The starting design was a 64-residue minibinder directed at a Nudix hydrolase domain-containing protein from the Terrabacteria group. Plausible as they may be, the structures and binding effects described here were all computed, and none was measured.

Target sequence: MQTLREKTISSEIKYTGYIINVRRDDVLLSDGKEHFREVVEHPGGVVIVPVTENNDIILVKQWRYPIGQELIELPAGKLTRGEDPFLAAKRELQEETGYSAESWESLGFIYTAPGFCDEKLYLYKAYDLSFSETNLDYGEIIEPLIVNIDLAWSMIKEGKITDAKTIIGLSLIK

Starting binder sequence: MARMVFRKLPEEAFERILAEYEARAEVRESPDGDIFLDVEEPDRALVFIRASDGDLWLVITTYN

Folding the sequences together gives this model.
Amino acid sequence: MQTLREKTISSEIKYTGYIINVRRDDVLLSDGKEHFREVVEHPGGVVIVPVTENNDIILVKQWRYPIGQELIELPAGKLTRGEDPFLAAKRELQEETGYSAESWESLGFIYTAPGFCDEKLYLYKAYDLSFSETNLDYGEIIEPLIVNIDLAWSMIKEGKITDAKTIIGLSLIK
Amino acid sequence: MARMVFRKLPEEAFERILAEYEARAEVRESPDGDIFLDVEEPDRALVFIRASDGDLWLVITTYN
């Protein structure tokens, strides 16, 4: 009967945004005491590790407003309601990089910040790539770049790649 | 641990796949009109995806 599970007593939405919601829950802990939890609700996303026949990785560079800097990242995008994660990954790869792939492999999923956010990212390896054209969403300014996988690891070691989902995705294809 | 791989199939194979598997598949449809045929086999799961853009995919999940 004693578990780590916490039981929700009540929930209240504090903010409803375009991408995220924020709620505050009153919860009952397994020791019988009441506490509260602040939760960011997020639609989740996908991350693609696109590998060329030459063992190069297709990355993107974009401005990350919350930290006020450019980051070098794997292609990634948010899920929309009811969207299958694989089909979302296929769409995002093409939109952001102009590539499509005939072969894919699931690399599983991660939670990015489960202490306060329910964001879940599904990761995929994509290979047998073909290029056609990009189709960026409104409000996206993304610079593509292709780097050899060994160079990407050197960039991680030197602190030039600091994005968590990118480091994890590159780790999962080894 | 499960391994899940995705392969693109010729689009014209969909009718044959539907005829062969529909009776024993669970059919699901997404809000965007994607069609999923879920087929359980003893040592693997198959999913055929007729995406709304016309592409046809085979997903093979193998279990350890």
């Amino acid at each position: 009967m004693q578990t780590l599970r916490e039981k929700t007593i009540s929930s209240e939405i504090k903010y409803t945004g375009y991408i995220i919601n924020v709620r505050r829950d009153d919860v009952l802990l397994s020791d019988g005491k009441e506490h509260f939890r602040e939760v960011v609700e997020h639609p989740g996303g996908v991350v693609i590790v696109p590998v060329t026949e030459n063992n190069d990785i297709i990355l993107v560079k974009q401005w990350r407003y919350p930290i006020g800097q450019e980051l070098i990242e794997l292609p990634a995008g948010k899920l929309t309601r009811g969207e299958d994660p694989f089909l979302a990954a296929k769409r995002e790869l093409q939109e952001e990089t102009g590539y499509s792939a005939e072969s894919w492999e699931s690399l599983g999923f991660i939670y990015t910040a489960p202490g306060f956010c329910d964001e879940k990212l599904y990761l995929y390896k994509a290979y047998d790539l073909s290029f056609s054209e990009t189709n960026l969403d409104y409000g996206e300014i993304i610079e593509p770049l292709i780097v050899n996988i060994d160079l990407a690891w050197s960039m991680i070691k030197e602190g030039k790649i600091t994005d968590a989902k990118t480091i994890i995705g590159l780790s999962l294809i080894k | 641990m499960a391994r899940m791989v995705f392969r693109k199939l010729p689009e014209e194979a969909f009718e044959r796949i539907l005829a062969e598997y529909e009776a024993r598949a669970e059919v699901r449809e997404s809000p965007d009109g994607d069609i999923f045929l879920d087929v359980e086999e003893p040592d693997r799961a198959l999913v055929f995806i007729r995406a709304s853009d016309g592409d046809l995919w085979l997903v093979i999940t193998t279990y350890n």

The binder's first strand lay alongside a target strand, with backbone hydrogen bonds from binder M4, F6 and K8 to target S106, W104 and E102, respectively. Along this seam, binder R3 formed a salt bridge with target E105, V5 leaned on the same glutamate, and R7 touched target S103 and hydrogen-bonded to Y127. The ring of binder F6 sat among target F86, W104, E105, S106 and Y124.

Other parts of the binder covered a neighbouring target helix and the loop leading into it. Binder W57 spanned helix and strand, touching F86, K90, E102 and W104, while binder D53 and D55 both formed salt bridges with K90. Binder I49 met target F86 and L87, and D34 also rested on L87. At the target loop, binder F36 lay against D84 and P31 against G82.

## Candidate 1: D55Y

With D55Y, in the binder's fifth strand, predicted affinity fell sharply. The aspartate had lain against target K90 and paired with its positive charge, whereas the tyrosine only grazed it. A neutral ring cannot form that salt bridge, which probably accounted for much of the loss. The starting sequence remained the working design.

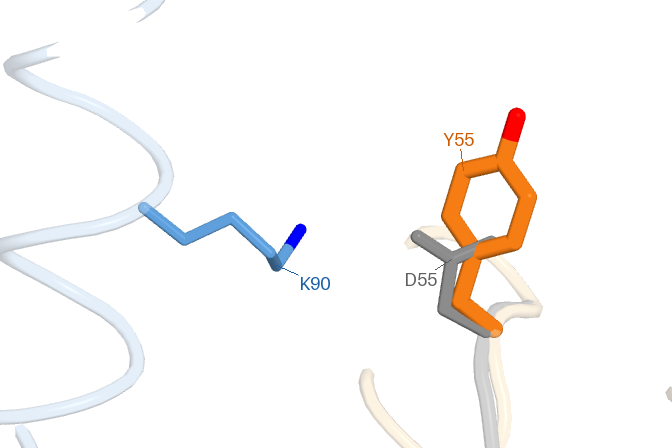
D55Y is shown beside target K90, with the old side chain in gray, the new one in orange and the target in blue. Dashes in these pictures mark polar contacts in a single prediction; only those that persist from model to model count as bonds in the text.

## Candidate 2: M4H/R7L

The first-strand pair M4H/R7L underperformed badly in silico. Binder M4 had paired with target S106, and R7 had touched S103 and hydrogen-bonded to Y127. The candidate could not be placed on the target with confidence, so there were no new contacts to compare. Leucine has no side-chain hydrogen-bond donor and histidine is more polar than methionine, but neither replacement could be singled out. Both were dropped.

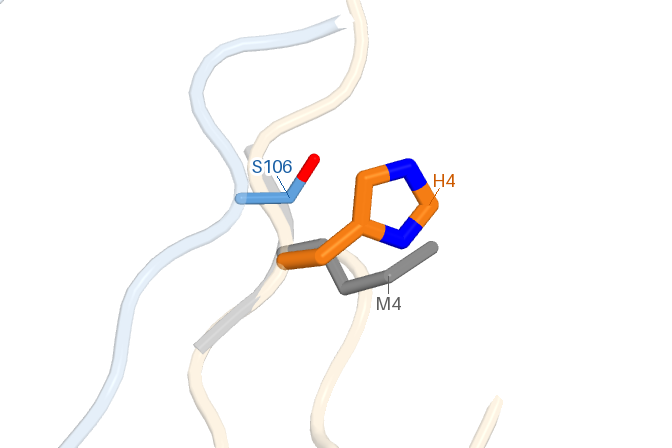
Binder replacement M4H is shown with target S106.

## Candidate 3: K8R/I49F

Predicted affinity decreased with K8R/I49F. In the first strand, R8 kept the lysine's contacts with target E102 and added a salt bridge to it. In the fourth strand, F49 had no consistent contact where isoleucine had met target F86 and L87. Side-chain packing also lapsed between binder M4 and target S106, and between binder F6 and target E105 and S106. The larger ring may have disturbed the fit by more than the salt bridge could repay, though the two effects were not separated. Neither replacement was kept.

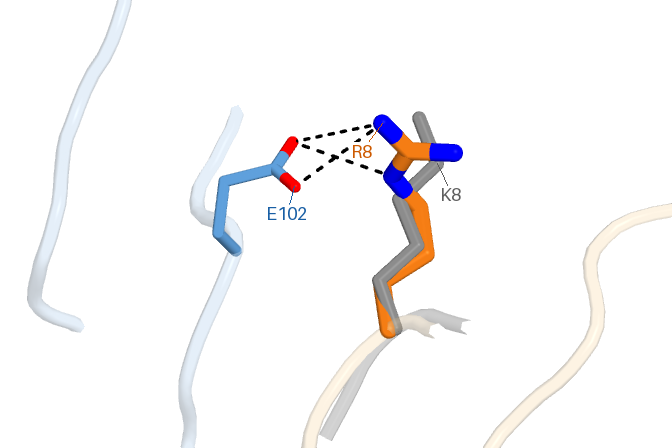
Binder replacement K8R is shown with target E102.

## Candidate 4: F36M

F36M, in the third strand, was predicted to destabilize the complex considerably. The phenylalanine had rested against target D84, just ahead of the helix, but methionine made no lasting contact with the target. Binder I49 also lost touch with target L87. A flexible chain seemed a poor substitute for a flat, rigid ring at this spot, and the working design was unchanged.

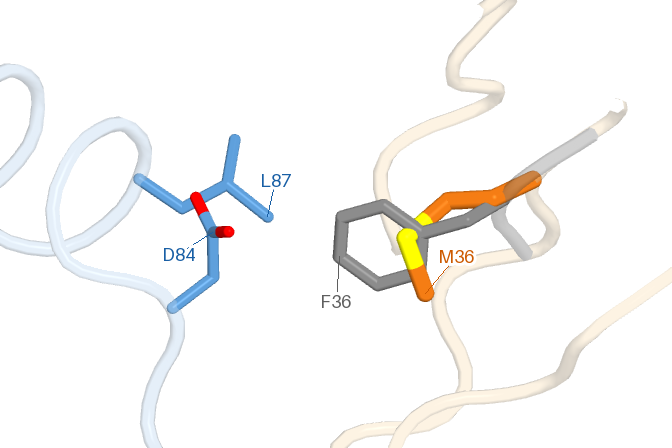
Binder replacement F36M is shown with target D84 and L87.

## Candidate 5: F36Y

Predicted affinity rose with F36Y. Tyrosine retained the ring and added a hydroxyl, and simple packing against target D84 gave way to a hydrogen bond. A donor suits a carboxylate, so this bond was the likely source of the gain.

The improvement came despite the loss of binder R7's hydrogen bond to target Y127 and of binder I49's contact with L87. Losing the latter was therefore unlikely to explain the methionine result by itself. F36Y entered the working design.

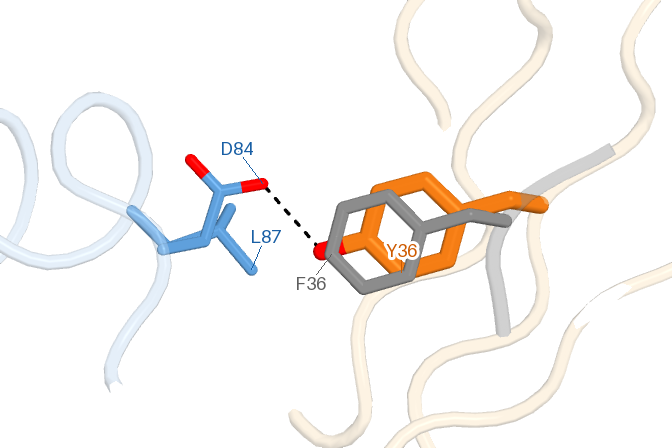
Binder replacement F36Y is shown with target D84 and L87.

## Candidate 6: Y36E

Y36E brought a steep fall in predicted affinity. The hydrogen bond to target D84 disappeared, and glutamate found no stable partner. Removing the ring and placing a negative charge near an aspartate plausibly both hurt. The changes also spread along the target helix: binder D32 took over from D34 against L87, and binder D53 and D55 lost their salt bridges to K90, suggesting that the binder had shifted. Y36 was retained.

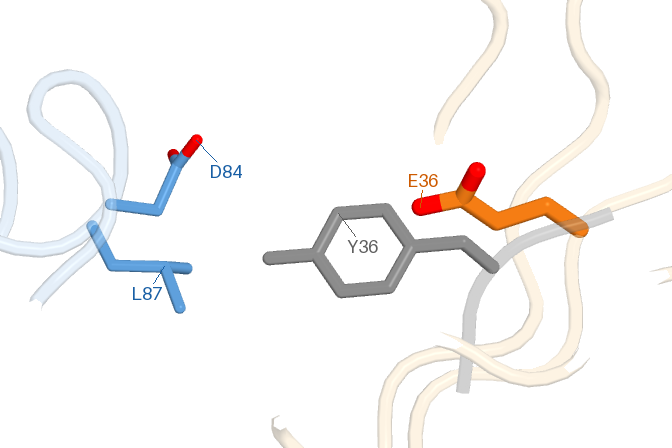
Binder replacement Y36E is shown with target D84 and L87.

## Candidate 7: F6S/D34P

The combination F6S/D34P was predicted to destabilize the complex severely. No reliable binding arrangement emerged, so the new residues' contacts were unknown. Serine removed the ring that had nestled among target F86, W104 and Y124. Proline replaced a third-strand residue that had touched target L87, and its lack of a backbone NH often disrupts a sheet. Either could have been responsible, and both were discarded.

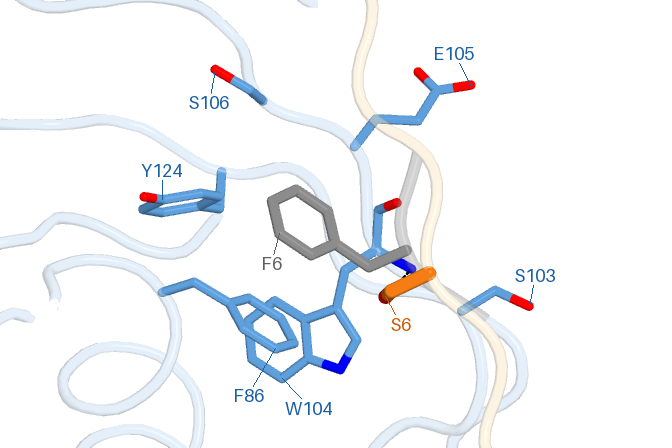
Binder replacement F6S is shown with target F86, Y124 and the strand from S103 to S106.

## Candidate 8: W57Y

Predicted affinity decreased greatly with W57Y, in the fifth strand. Tyrosine still touched F86 and K90 on the target helix but no longer reached E102 and W104 on the strand. The smaller ring may have contributed, as may a hydroxyl introduced near a largely nonpolar patch. The contacts did not establish which mattered more. The working design kept its tryptophan.

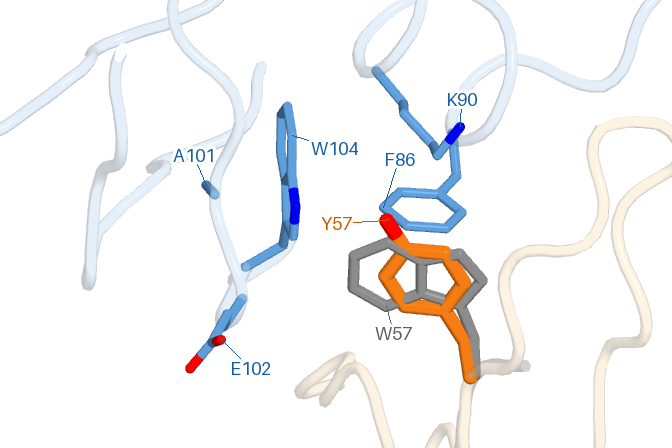
Binder replacement W57Y is shown with target F86, K90, A101, E102 and W104.

## Candidate 9: R7K/D32Y

R7K/D32Y outperformed the working design in silico. Since the arrival of Y36, binder R7 had only brushed target E102 and S103; the shorter lysine settled against S103 and hydrogen-bonded to it. In a binder loop, D32 had lacked a regular partner, whereas Y32 lay against target E83 and hydrogen-bonded to the backbone of R81. Binder Y36 also added packing to its hydrogen bond with target D84.

Exchanging an acid for a hydrogen-bonding ring made chemical sense beside target E83 and D84, but both replacements gained contacts and the credit could not be divided. Both were carried forward with F36Y.

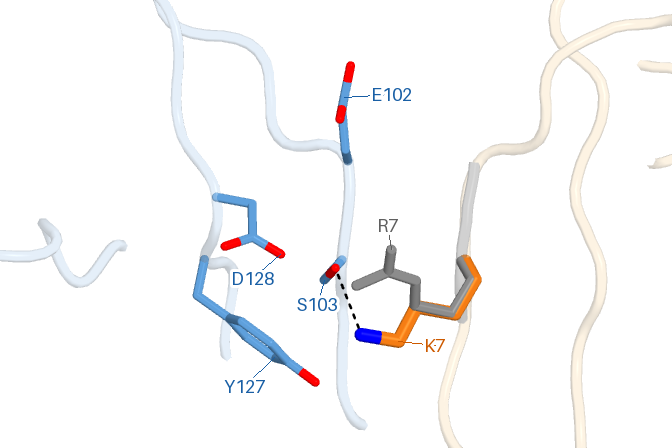
Binder replacement R7K is shown with target E102, S103, Y127 and D128.

## Candidate 10: F6I/W57F

With F6I/W57F, predicted affinity fell. Binder I6 preserved the backbone bond to target W104 and the packing against F86 and W104, but missed Y124. Binder F57 kept target F86 and K90, picked up L87 and gave up E102 and W104, while binder D55 gained packing against K90. Shrinking two residues that shared target F86 and W104 may have left that patch underfilled, though their separate costs were unknown. The pair was set aside.

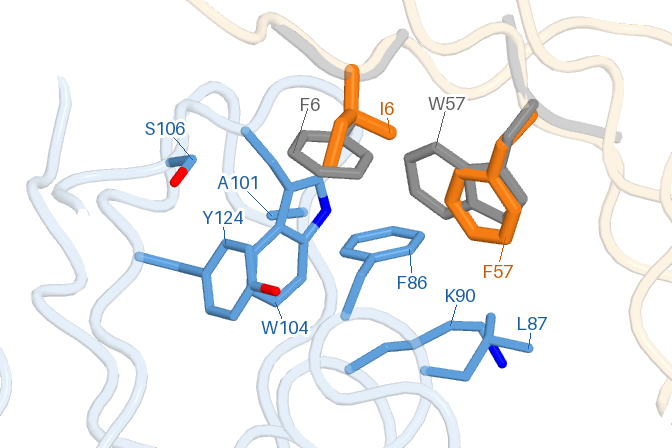
Binder replacements F6I/W57F are shown with target F86, L87, K90, A101, W104, S106 and Y124.

## Candidate 11: Y32W/D53Y

The loop replacements Y32W/D53Y underperformed by a wide margin in silico. Binder W32 lay against target G82 and E83 but lacked the tyrosine's hydrogen bond to the R81 backbone. Binder Y53 lost the salt bridge to target K90 and formed nothing dependable in its place. Each had traded a polar interaction for bulk, so either might have contributed. The working design stayed as it was.

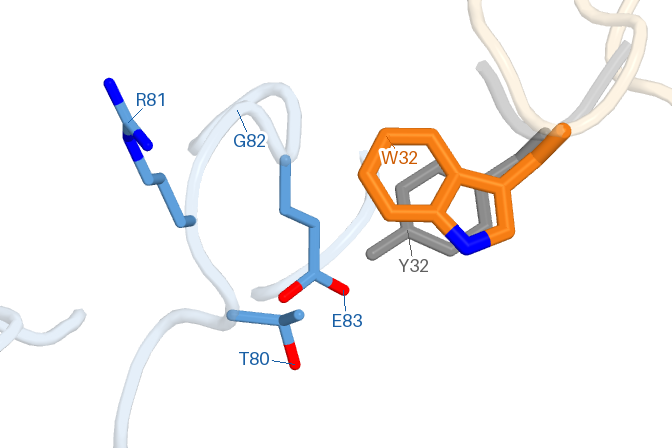
Binder replacement Y32W is shown with the target loop from T80 to E83.

## Candidate 12: D55F

D55F was predicted to destabilize the complex. Like the earlier tyrosine, phenylalanine gave up the salt bridge and made only glancing contact with target K90. The penalty was smaller this time, although the working design had changed in between. Together the two results suggested that the negative charge mattered here and that a ring, with or without a hydroxyl, could not replace it. D55 stayed.

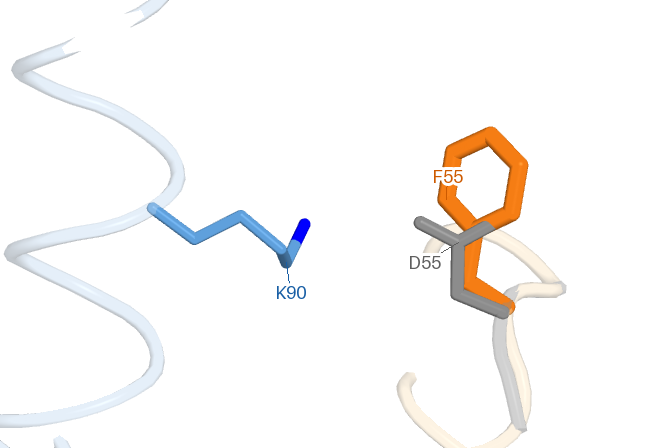
Binder replacement D55F is shown with target K90.

## Candidate 13: M4Q

Predicted affinity was essentially unchanged by M4Q. Glutamine lost the methionine's packing against target S106 but preserved the backbone hydrogen bond to it. Position 4 thus appeared to contribute mainly through strand pairing, which a polar side chain of similar length could also support. With no advantage, the replacement was not adopted.

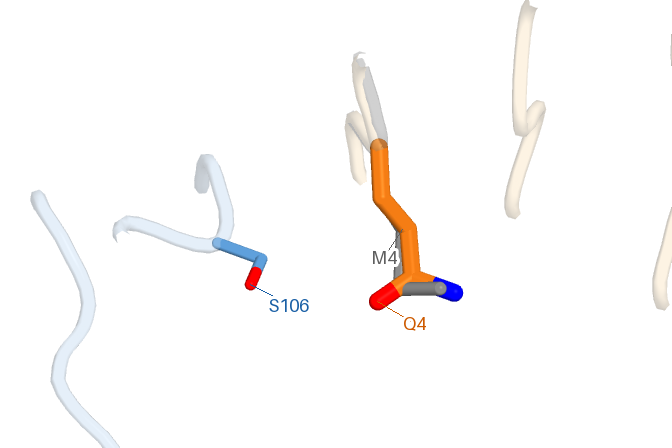
Binder replacement M4Q is shown with target S106.

## Candidate 14: D53R

Predicted affinity decreased with D53R. The aspartate in this binder loop had formed a salt bridge with target K90, and arginine had no persistent contact with the target. The lost charge pair was the simplest explanation, perhaps compounded by repulsion between two positive side chains. The working design kept D53.

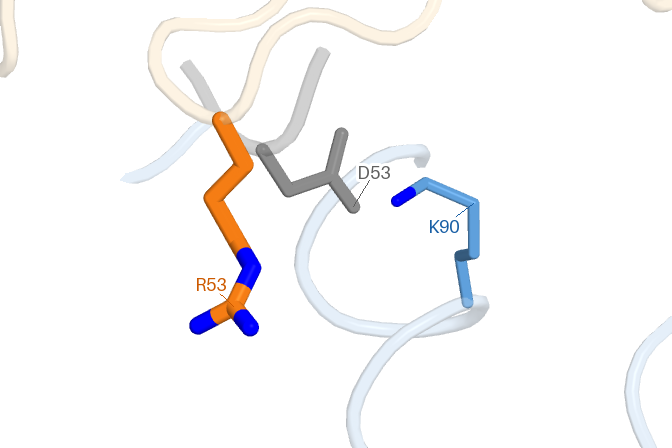
Binder replacement D53R is shown with target K90.

## Candidate 15: M4Q/P31E

M4Q/P31E performed about as well as the working design in silico. Binder Q4 again held only the backbone bond to target S106. Binder P31 had been skimming target G82, and E31 instead formed a salt bridge with R81. Since M4Q alone had been neutral, the new bridge apparently added little. Such a pair may scarcely repay the cost of displacing water and immobilizing two flexible side chains. Neither replacement was carried forward.

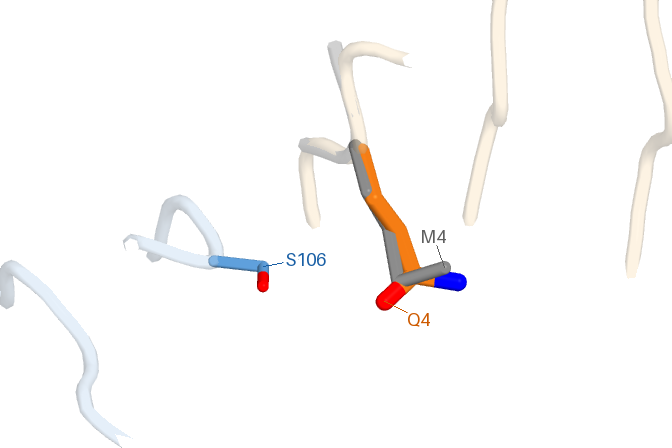
Binder replacement M4Q, from the M4Q/P31E pair, is shown with target S106.

## Candidate 16: F6H

With F6H, the design underperformed in silico. Histidine touched the same target residues as phenylalanine, F86, W104 and Y124, and kept the backbone bond to W104, so the contacts did not explain the decline. A smaller, more polar ring was presumably less suited to these aromatic neighbours. F6 was retained.

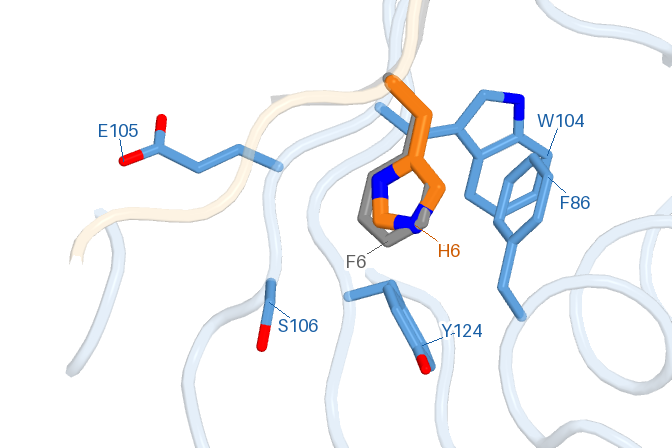
Binder replacement F6H is shown with target F86, W104, E105, S106 and Y124.

## Candidate 17: F6L

Predicted affinity fell steeply with F6L. Leucine kept target F86 and W104, including the backbone bond, but failed to reach Y124, as isoleucine had before. Binder V5 gained contact with target E105, while binder Y32 lost both R81 and E83 and binder D34 left L87. These distant changes suggested that the ring at position 6 helped seat the whole binder. Taken with histidine, the result implied that neither a ring alone nor nonpolar character alone sufficed. The replacement was dropped.

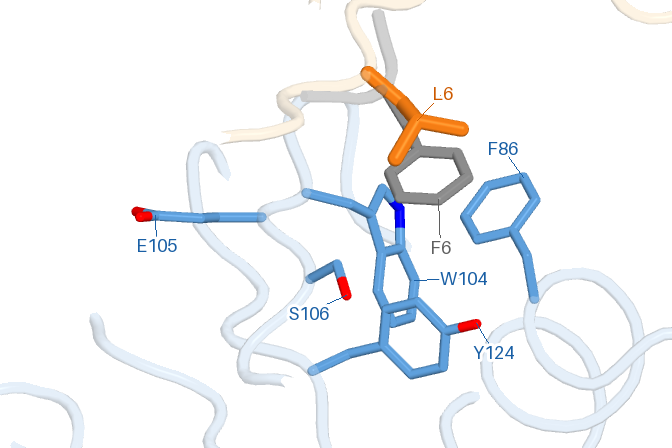
Binder replacement F6L is shown with target F86, W104, E105, S106 and Y124.

## Candidate 18: M1R/W57F

M1R/W57F left predicted affinity about level. Neither methionine nor arginine at the binder's N terminus engaged the target consistently. Binder F57 touched target F86 and K90 but not E102 or W104, while binder I49 gained contact with F86 and D55 with K90.

Tyrosine had lost the same contacts at a large predicted cost, so its hydroxyl now looked a likelier cause than its size. The result also hinted that F6I had driven the decline of F6I/W57F. Both inferences were tentative, since W57F was never tried alone and W57Y was made in an earlier working design. Neither M1R nor W57F was adopted.

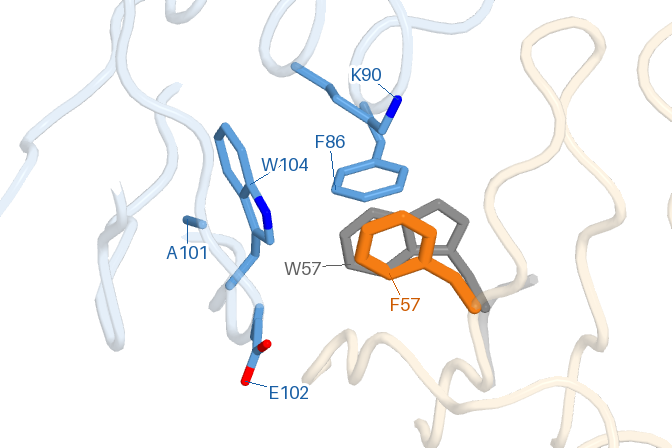
Binder replacement W57F is shown with target F86, K90, A101, E102 and W104.

## Candidate 19: D53Y

On its own, D53Y was predicted to destabilize the complex strongly. The salt bridge to target K90 was reduced to a faint contact. This replacement was therefore enough to account for the large loss with Y32W/D53Y, leaving the effect of Y32W unresolved. Neutral tyrosine fared worse than positive arginine, which suggested that losing the acid, and perhaps fitting a bulky ring, mattered more than repulsion. D53 remained.

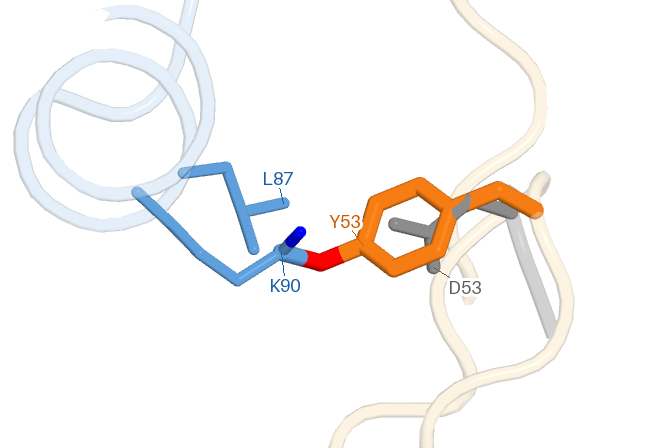
Binder replacement D53Y is shown with target L87 and K90.

## The final design and what the target favored

The best design overall was candidate 9, carrying R7K/D32Y/F36Y. It far outperformed the starting design in silico, and its interface was predicted with confidence.

Final binder sequence: MARMVFKKLPEEAFERILAEYEARAEVRESPYGDIYLDVEEPDRALVFIRASDGDLWLVITTYN

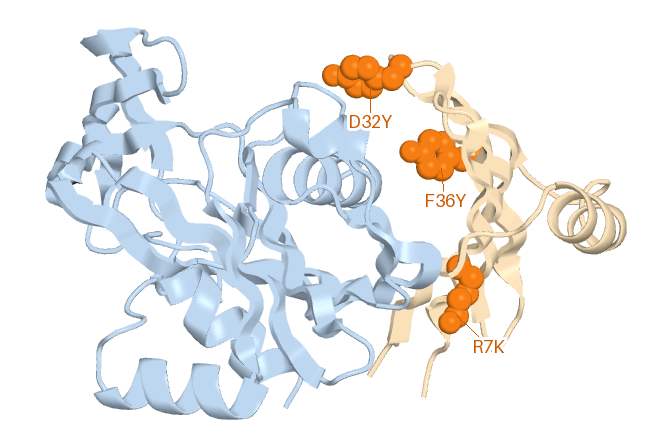
The final complex is shown with the target in pale blue, the binder in pale orange and the side chains changed by R7K/D32Y/F36Y as orange spheres.

The predictions favored a binder strand paired with target E102, W104 and S106 through the backbone of positions 8, 6 and 4, flanked by a salt bridge from binder R3 to target E105. Position 4 accepted methionine or glutamine. Position 6 called for phenylalanine, a nonpolar ring able to reach target F86, W104 and Y124. Beside it, tryptophan at binder position 57 spanned helix and strand, and phenylalanine appeared tolerable there.

Around the edges, the models preferred matched polar groups: aspartates at binder positions 53 and 55 for target K90, and tyrosine at 36 to hydrogen-bond with target D84. Tyrosine at 32, against the target's R81 backbone and E83, and lysine at 7, against target S103, were favored as a pair.

The predictions argued against smaller or more polar residues at binder position 6, tyrosine at 57, methionine or an acid at 36, and giving up either aspartate facing target K90. Extra salt bridges to target R81 or E102 brought no net predicted gain in the combinations tried, so keeping the aromatic core and its polar neighbours seated appeared to matter more than adding charge pairs.